The target is a DUF4222 domain-containing protein from Acinetobacter.

Target sequence: MLEQSEKYDFLIGDVVVLTKQCRNFYSNDLFEIKGKATQRLWSIKSSNHLIIVATNEIRSASVAELQAKRRLTKAEQALAEVS

Starting minibinder sequence: SLEEFLEKLVDDLINNFEKRERRERNFERLVQQIRERMSEEYEEDEIERAIAKAKVRFAEKLREKEEEES

Backbone model:
């Protein structure tokens, strides 16, 4: 199994959430990617925060998260998929 | 460039947050993140020069925005 077949690239405007690898900042906000600082660093913005994160500190928001307007736990996402 | 990236961040801070205190708090956090995260890719003097220019831009844009909102 390949974790990813190519380096995961985000685009300006993509909606993302923070992953567990983001250890020094905690938020369940949905963030929009605003820019790329380096090959591995991104600026992202929510209504509350503008922060810089690494690629492994974000992932795309799921459909359930877009509907809920926040990051969901693994259990919450599993529940949303059943319903 | 780092300078151009920080210019865009300053503009985003000014345009996307309404209160001065929020703009200042987010800017302080960003400066700290730049120092911490960019040291592998940029020299320290280059980082500090870009931060200094960003601070001037932030002060200018903050003043302009407050006049628009008064």
């Amino acid at each position: 199994m390949l974790e990813q077949s190519e380096k995961y690239d985000f685009l300006i405007g993509d909606v993302v959430v923070l992953t567990k690898q983001c250890r020094n900042f905690y938020s369940n906000d949905l963030f929009e990617i605003k820019g790329k600082a380096t090959q591995r660093l991104w600026s992202i913005k929510s209504s509350n925060h503008l922060i810089i994160v690494a690629t492994n500190e974000i992932r795309s928001a799921s459909v359930a998260e877009l509907q809920a307007k926040r990051r969901l736990t693994k259990a919450e996402q599993a529940l949303a998929e059943v319903s | 460039s780092l300078e151009e990236f920080l210019e865009k961040l300053v503009d985003d801070l000014i345009n996307n947050f309404e209160k001065r205190e929020r703009r200042e708090r987010n800017f302080e956090r960003l400066v700290q993140q730049i120092r911490e995260r960019m040291s592998e890719e940029y020299e320290e003097d280059e980082i500090e020069r870009a931060i200094a220019k960003a601070k001037v831009r932030f002060a200018e844009k903050l003043r302009e925005k407050e006049e628009e909102e008064s």

All structures and all changes in binding described here are computational predictions, with no laboratory measurement behind them.

Round 1 makes the substitution F5Y in the binder's first helix, and the predicted effect is negative. F5 rests against K36, A37 and S43 of the target. The tyrosine keeps A37 and forms a hydrogen bond with S43, but loses K36, while binder L9 and L30 both come away from target L50. Accommodating the hydroxyl may cost more in packing than the new bond returns. The starting design remains the running best.

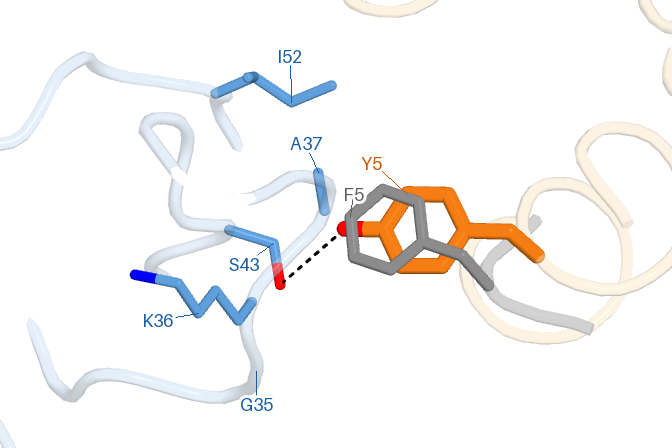
F5Y near target K36, A37 and S43, with the old side chain in gray, the new one in orange and target residues in blue. Each close-up shows one of several predicted models, with close polar atoms joined by dashes; some don't hold up in repeat predictions, and the text doesn't count them.

Round 2 tests N16Y, farther along the same helix, and the predicted effect is neutral. The asparagine touches target K45, whereas the tyrosine also reaches target K34 and hydrogen-bonds to it. Binder L30, however, loses contact with target L50 and I51, so gains and losses may cancel. The substitution is not kept.

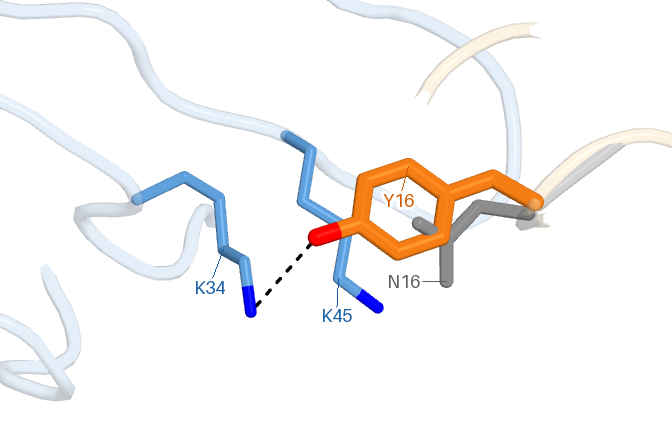
N16Y beside target K34 and K45.

In round 3, L9Q is computed to be favorable. The leucine in the first helix lies against target L50, and the glutamine gives up that contact for a hydrogen bond to target S43. An amide plausibly suits this serine hydroxyl better than a hydrocarbon does. The surroundings also adjust: binder F5 gains target I52 and binder F17 gains target K45, although binder L30 and I34 lose hydrophobic contacts. This variant becomes the running best.

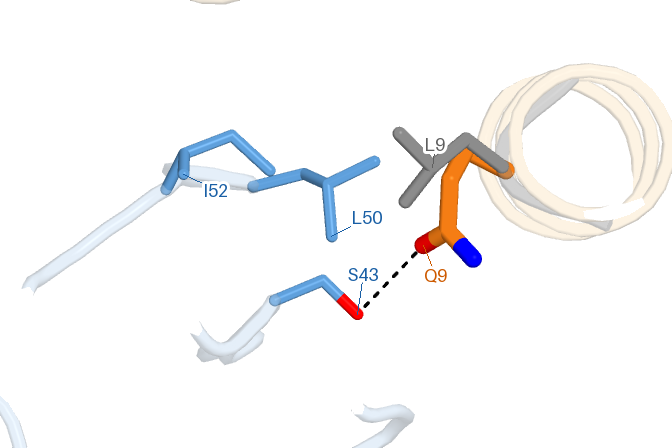
L9Q with target S43, L50 and I52.

Round 4 introduces R37Y in the second helix, with a strongly negative predicted effect. The arginine lies along target L41, hydrogen-bonds to the backbone of target I52 and forms a salt bridge with target E57. Tyrosine cannot supply that charge, which may matter in this sequence, but the variant has no reliably placed complex from which to read new contacts. R37 stays.

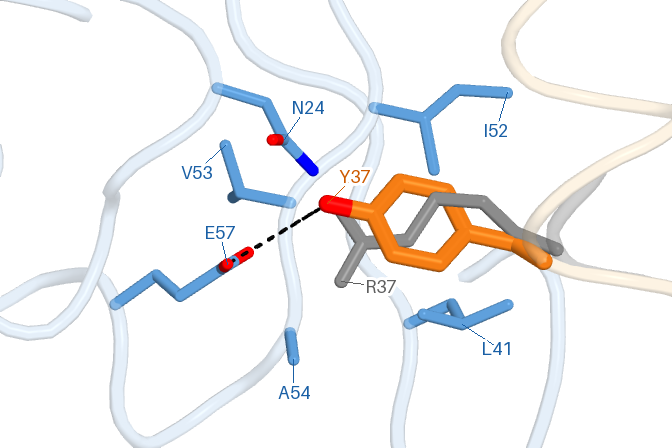
R37Y near target L41, I52 and E57.

For R29S, the second-helix substitution of round 5, the predicted effect is negative. The long arginine side chain reaches target F25, while serine only grazes target L50. Despite some new contacts elsewhere, binder F17 loses target L50 and binder E40 loses its salt bridge to target R40. Serine is probably too short to cover the aromatic ring, and the running best is unchanged.

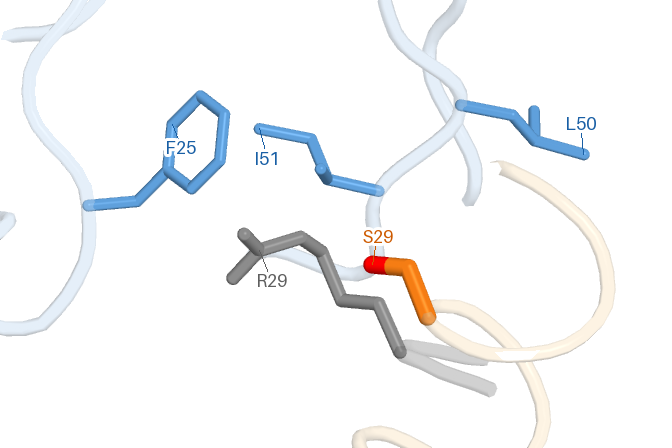
R29S with target F25, L50 and I51.

Round 6 combines D12E, N16S, R22K and R37Y, and the set is computed to be favorable. In the first helix, D12 hardly reaches target K34, whereas E12 forms a salt bridge with it and also touches target K45. S16 preserves the asparagine's contact with K45. In the second helix, K22 keeps a hydrogen bond to target N48 and shifts the arginine's backbone bond from N48 to target S47. Y37 gives up the arginine's polar bonds and lies against target L41 and I52.

All four are carried forward, and this comparison cannot divide the credit. Because R37Y alone is strongly unfavorable in round 4, its effect evidently depends on the accompanying residues.

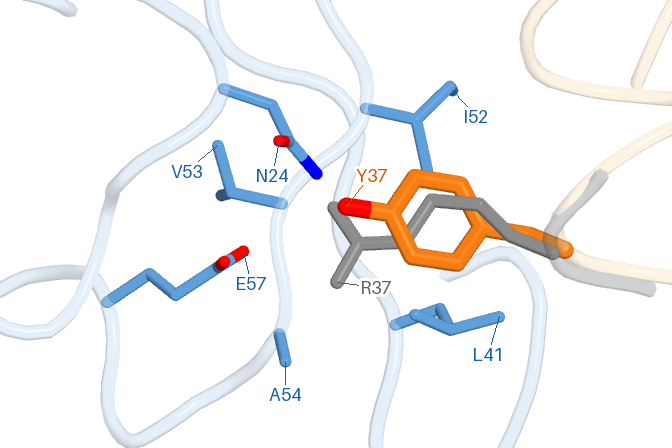
R37Y, one of this round's substitutions, near target L41, I52, V53 and E57.

The predicted effect of M38F in round 7 is negative. Methionine in the second helix touches target T38 and L41, and phenylalanine retains both while adding target A37 and I52. The broader contact does not explain the outcome. M38 is retained.

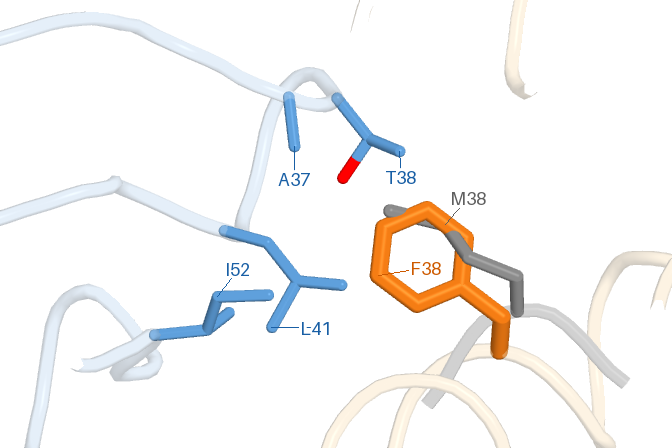
M38F among target A37, T38, L41 and I52.

Round 8 reverses an earlier change with E12D, which is computed to be highly unfavorable. Aspartate has the same charge as glutamate but is one methylene shorter. It loses the salt bridge to target K34 and the contact with target K45, only brushing K34 and L50, and binder L13 also leaves target L50. This isolates position 12 as a contributor to the running best and suggests that the acid needs enough reach to meet the lysine. E12 stays.

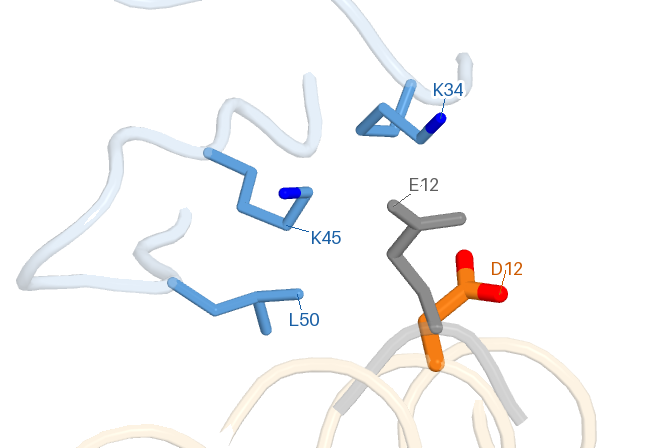
E12D with target K34, K45 and L50.

Round 9 lengthens a side chain in the second helix with N26Q, and the predicted effect is negative. The asparagine hydrogen-bonds to the backbone at target N48 and L50 and touches H49 between them. Glutamine keeps only the L50 bond, and binder F17 and K22 both lose target S47. The shorter amide appears to match the spacing of this backbone, and it is kept.

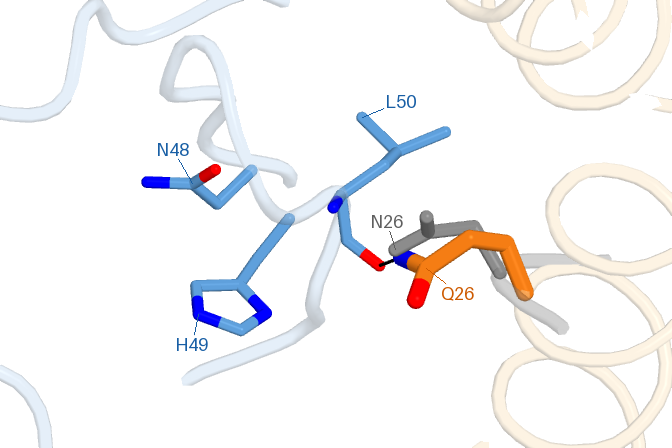
N26Q beside target N48, H49 and L50.

In round 10, F5Q, E12A, F17W and Y37G together have a strongly negative predicted effect. They remove the ring lying on target K36 and A37, the salt bridge to target K34 and the ring covering target L41 and I52, and they enlarge the loop residue next to target S47 through L50. No dependable binding arrangement emerges, so the loss cannot be assigned to any one substitution. None is adopted.

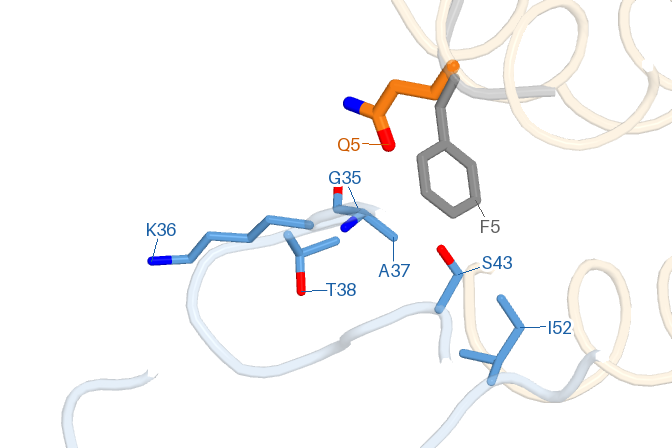
F5Q near target K36, A37, S43 and I52, with the variant overlaid on the earlier design's pose.

S16Q, in round 11, is computed to be unfavorable. Serine and glutamine both touch target K45, and no other contact changes, leaving the difference unexplained. Size alone is an unlikely cause, since the larger tyrosine is tolerated here in round 2. The running best keeps S16.

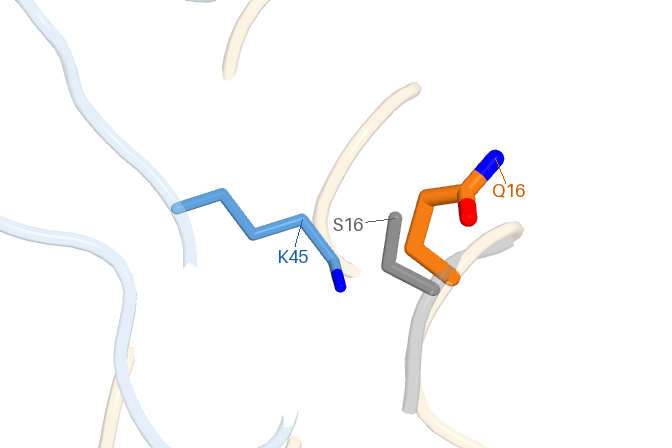
S16Q next to target K45.

Round 12 reverses a charge with K22E, and the predicted effect is negative. Lysine hydrogen-bonds to target N48 and the backbone of target S47, while glutamate makes no persistent contact. Binder F17 also loses S47. This target loop probably needs a hydrogen-bond donor, a role that lysine and arginine can fill and a carboxylate cannot. K22 remains.

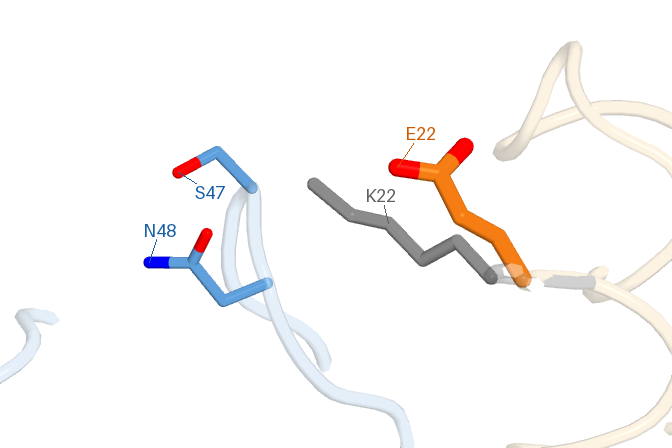
K22E near target S47 and N48.

Round 13 brings I34S in the second helix, with a positive predicted effect. The isoleucine has no steady target contact in the running best, and serine only skims target I52. The larger changes are nearby: binder Y37 gains target V53 and E57 and binder R29 gains target I51, while binder F5 and M38 lose contacts. Removing bulk may let the helix settle differently, an indirect benefit. The variant becomes the running best.

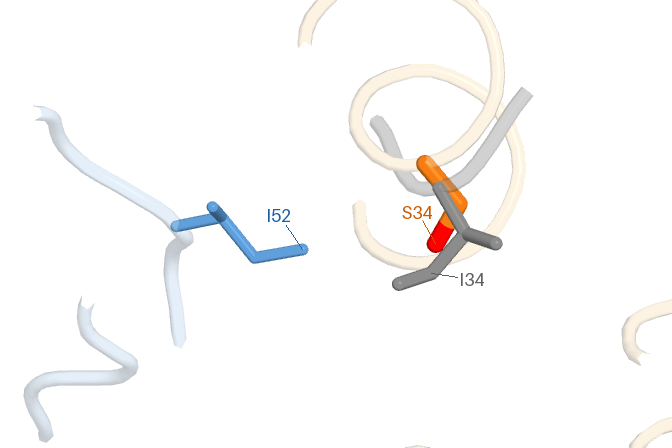
I34S beside target I52.

The round 14 combination of Q9E, Y37W and E41D is computed to be highly unfavorable. E9 keeps the hydrogen bond to target S43 but not the glutamine's packing there. Y37 spans target L41, I52, V53 and E57 and hydrogen-bonds to E57, whereas tryptophan retains only L41. In the loop after the second helix, D41 exchanges a hydrogen bond to target T38 for a salt bridge with target R40. The reduced contact at binder position 37 is a plausible cause but is not isolated. The set is dropped.

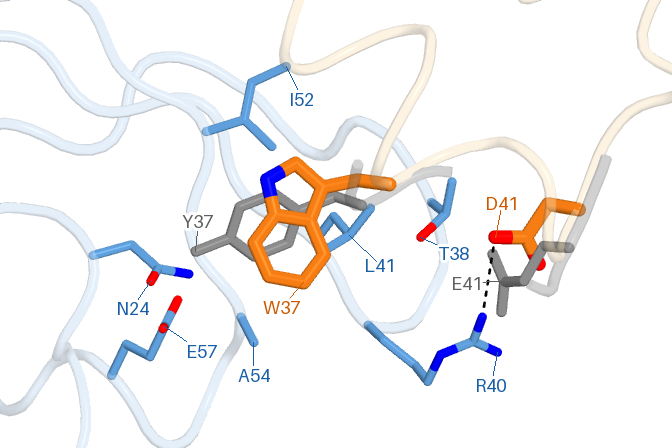
Y37W and E41D with target T38, R40, L41, I52 and E57.

Round 15 tests F17L in the loop between the helices, and the predicted effect is again strongly negative. Phenylalanine covers target S47, N48 and H49, while leucine reaches only N48. Binder K22 also loses its bond to the target S47 backbone, and binder Y37 loses target E57. A broad, flat ring seems to support this loop in a way that a branched aliphatic group does not. F17 is retained.

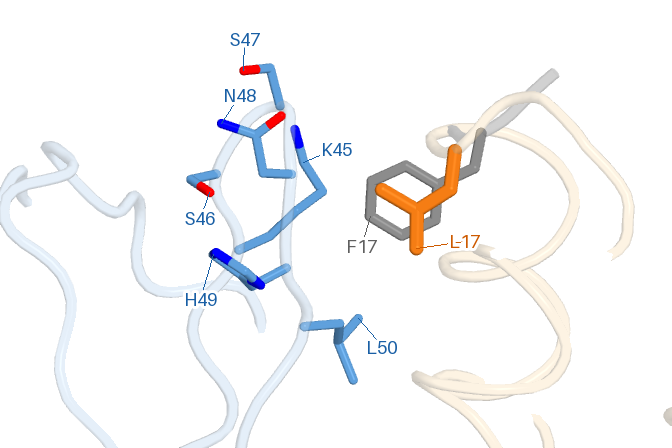
F17L against target S47, N48, H49 and L50.

For L13I, M38F and E41D in round 16, the joint predicted effect is positive. I13 maintains the leucine's contact with target L50. M38 now only brushes target A37, L41 and I52, and F38 sits against all of them. D41 again trades the hydrogen bond to target T38 for a salt bridge with target R40, and the backbone of binder Y37 gains a hydrogen bond to R40. M38F is unfavorable alone in round 7, so S34 or the accompanying substitutions may alter its effect, and none can be credited individually. All three enter the running best.

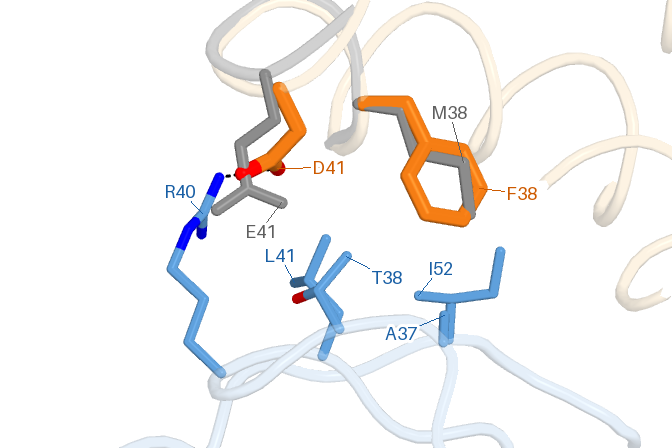
M38F and E41D with target A37, T38, R40, L41 and I52.

Round 17 applies E12K, R29E and Q33V, which are computed to be highly unfavorable. K12 puts a positive charge where glutamate pairs with target K34, and E29 replaces the arginine lying on target F25. V33 has no side-chain amide to continue the glutamine's hydrogen bond to the target I52 backbone. Each could contribute, but the variant cannot be placed on the target with confidence. The running best stands.

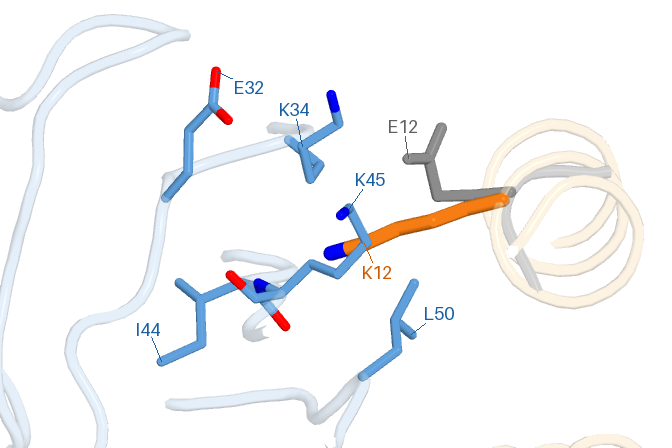
E12K near target K34, K45 and L50, with the variant overlaid on the earlier design's pose.

The best design overall comes from round 16 and carries L9Q, D12E, L13I, N16S, R22K, I34S, R37Y, M38F and E41D. Its interface is modelled with confidence, and its predicted binding is far better than that of the starting design.

Final sequence: SLEEFLEKQVDEIINSFEKREKRERNFERLVQQSREYFSEDYEEDEIERAIAKAKVRFAEKLREKEEEES

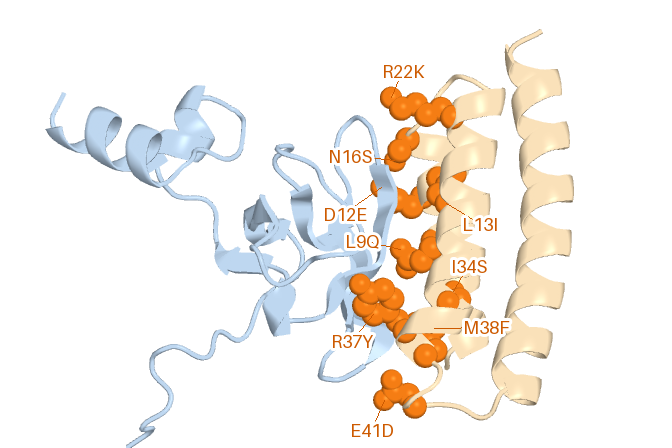
The final complex, with the target in pale blue, the binder in pale orange and side chains that differ from the start as orange spheres.

Against this target, the predictions favor hydrophobic cover on the strand residues, bordered by polar groups of well-matched length. In the binder's first helix, they favor phenylalanine at 5 over target K36 and A37, glutamine at 9 for target S43, and glutamate at 12 for target K34, with leucine or isoleucine at 13 against target L50. The target stretch from S47 to L50 is best met by binder F17, a donor such as K22 and the short amide of N26.

Along the second helix, the favored design has R29 on target F25, Q33 bonded to the target I52 backbone and a small residue at 34. Binder Y37 and F38 cover target L41 and I52, though both appear only in successful combinations and are unfavorable when introduced alone. Acids at binder positions 40 and 41 pair with target R40. The predictions argue against shortening binder E12 or R29, lengthening N26, replacing F17 with leucine, adding a hydroxyl to F5, or placing glutamine at 16 or an acid at 22.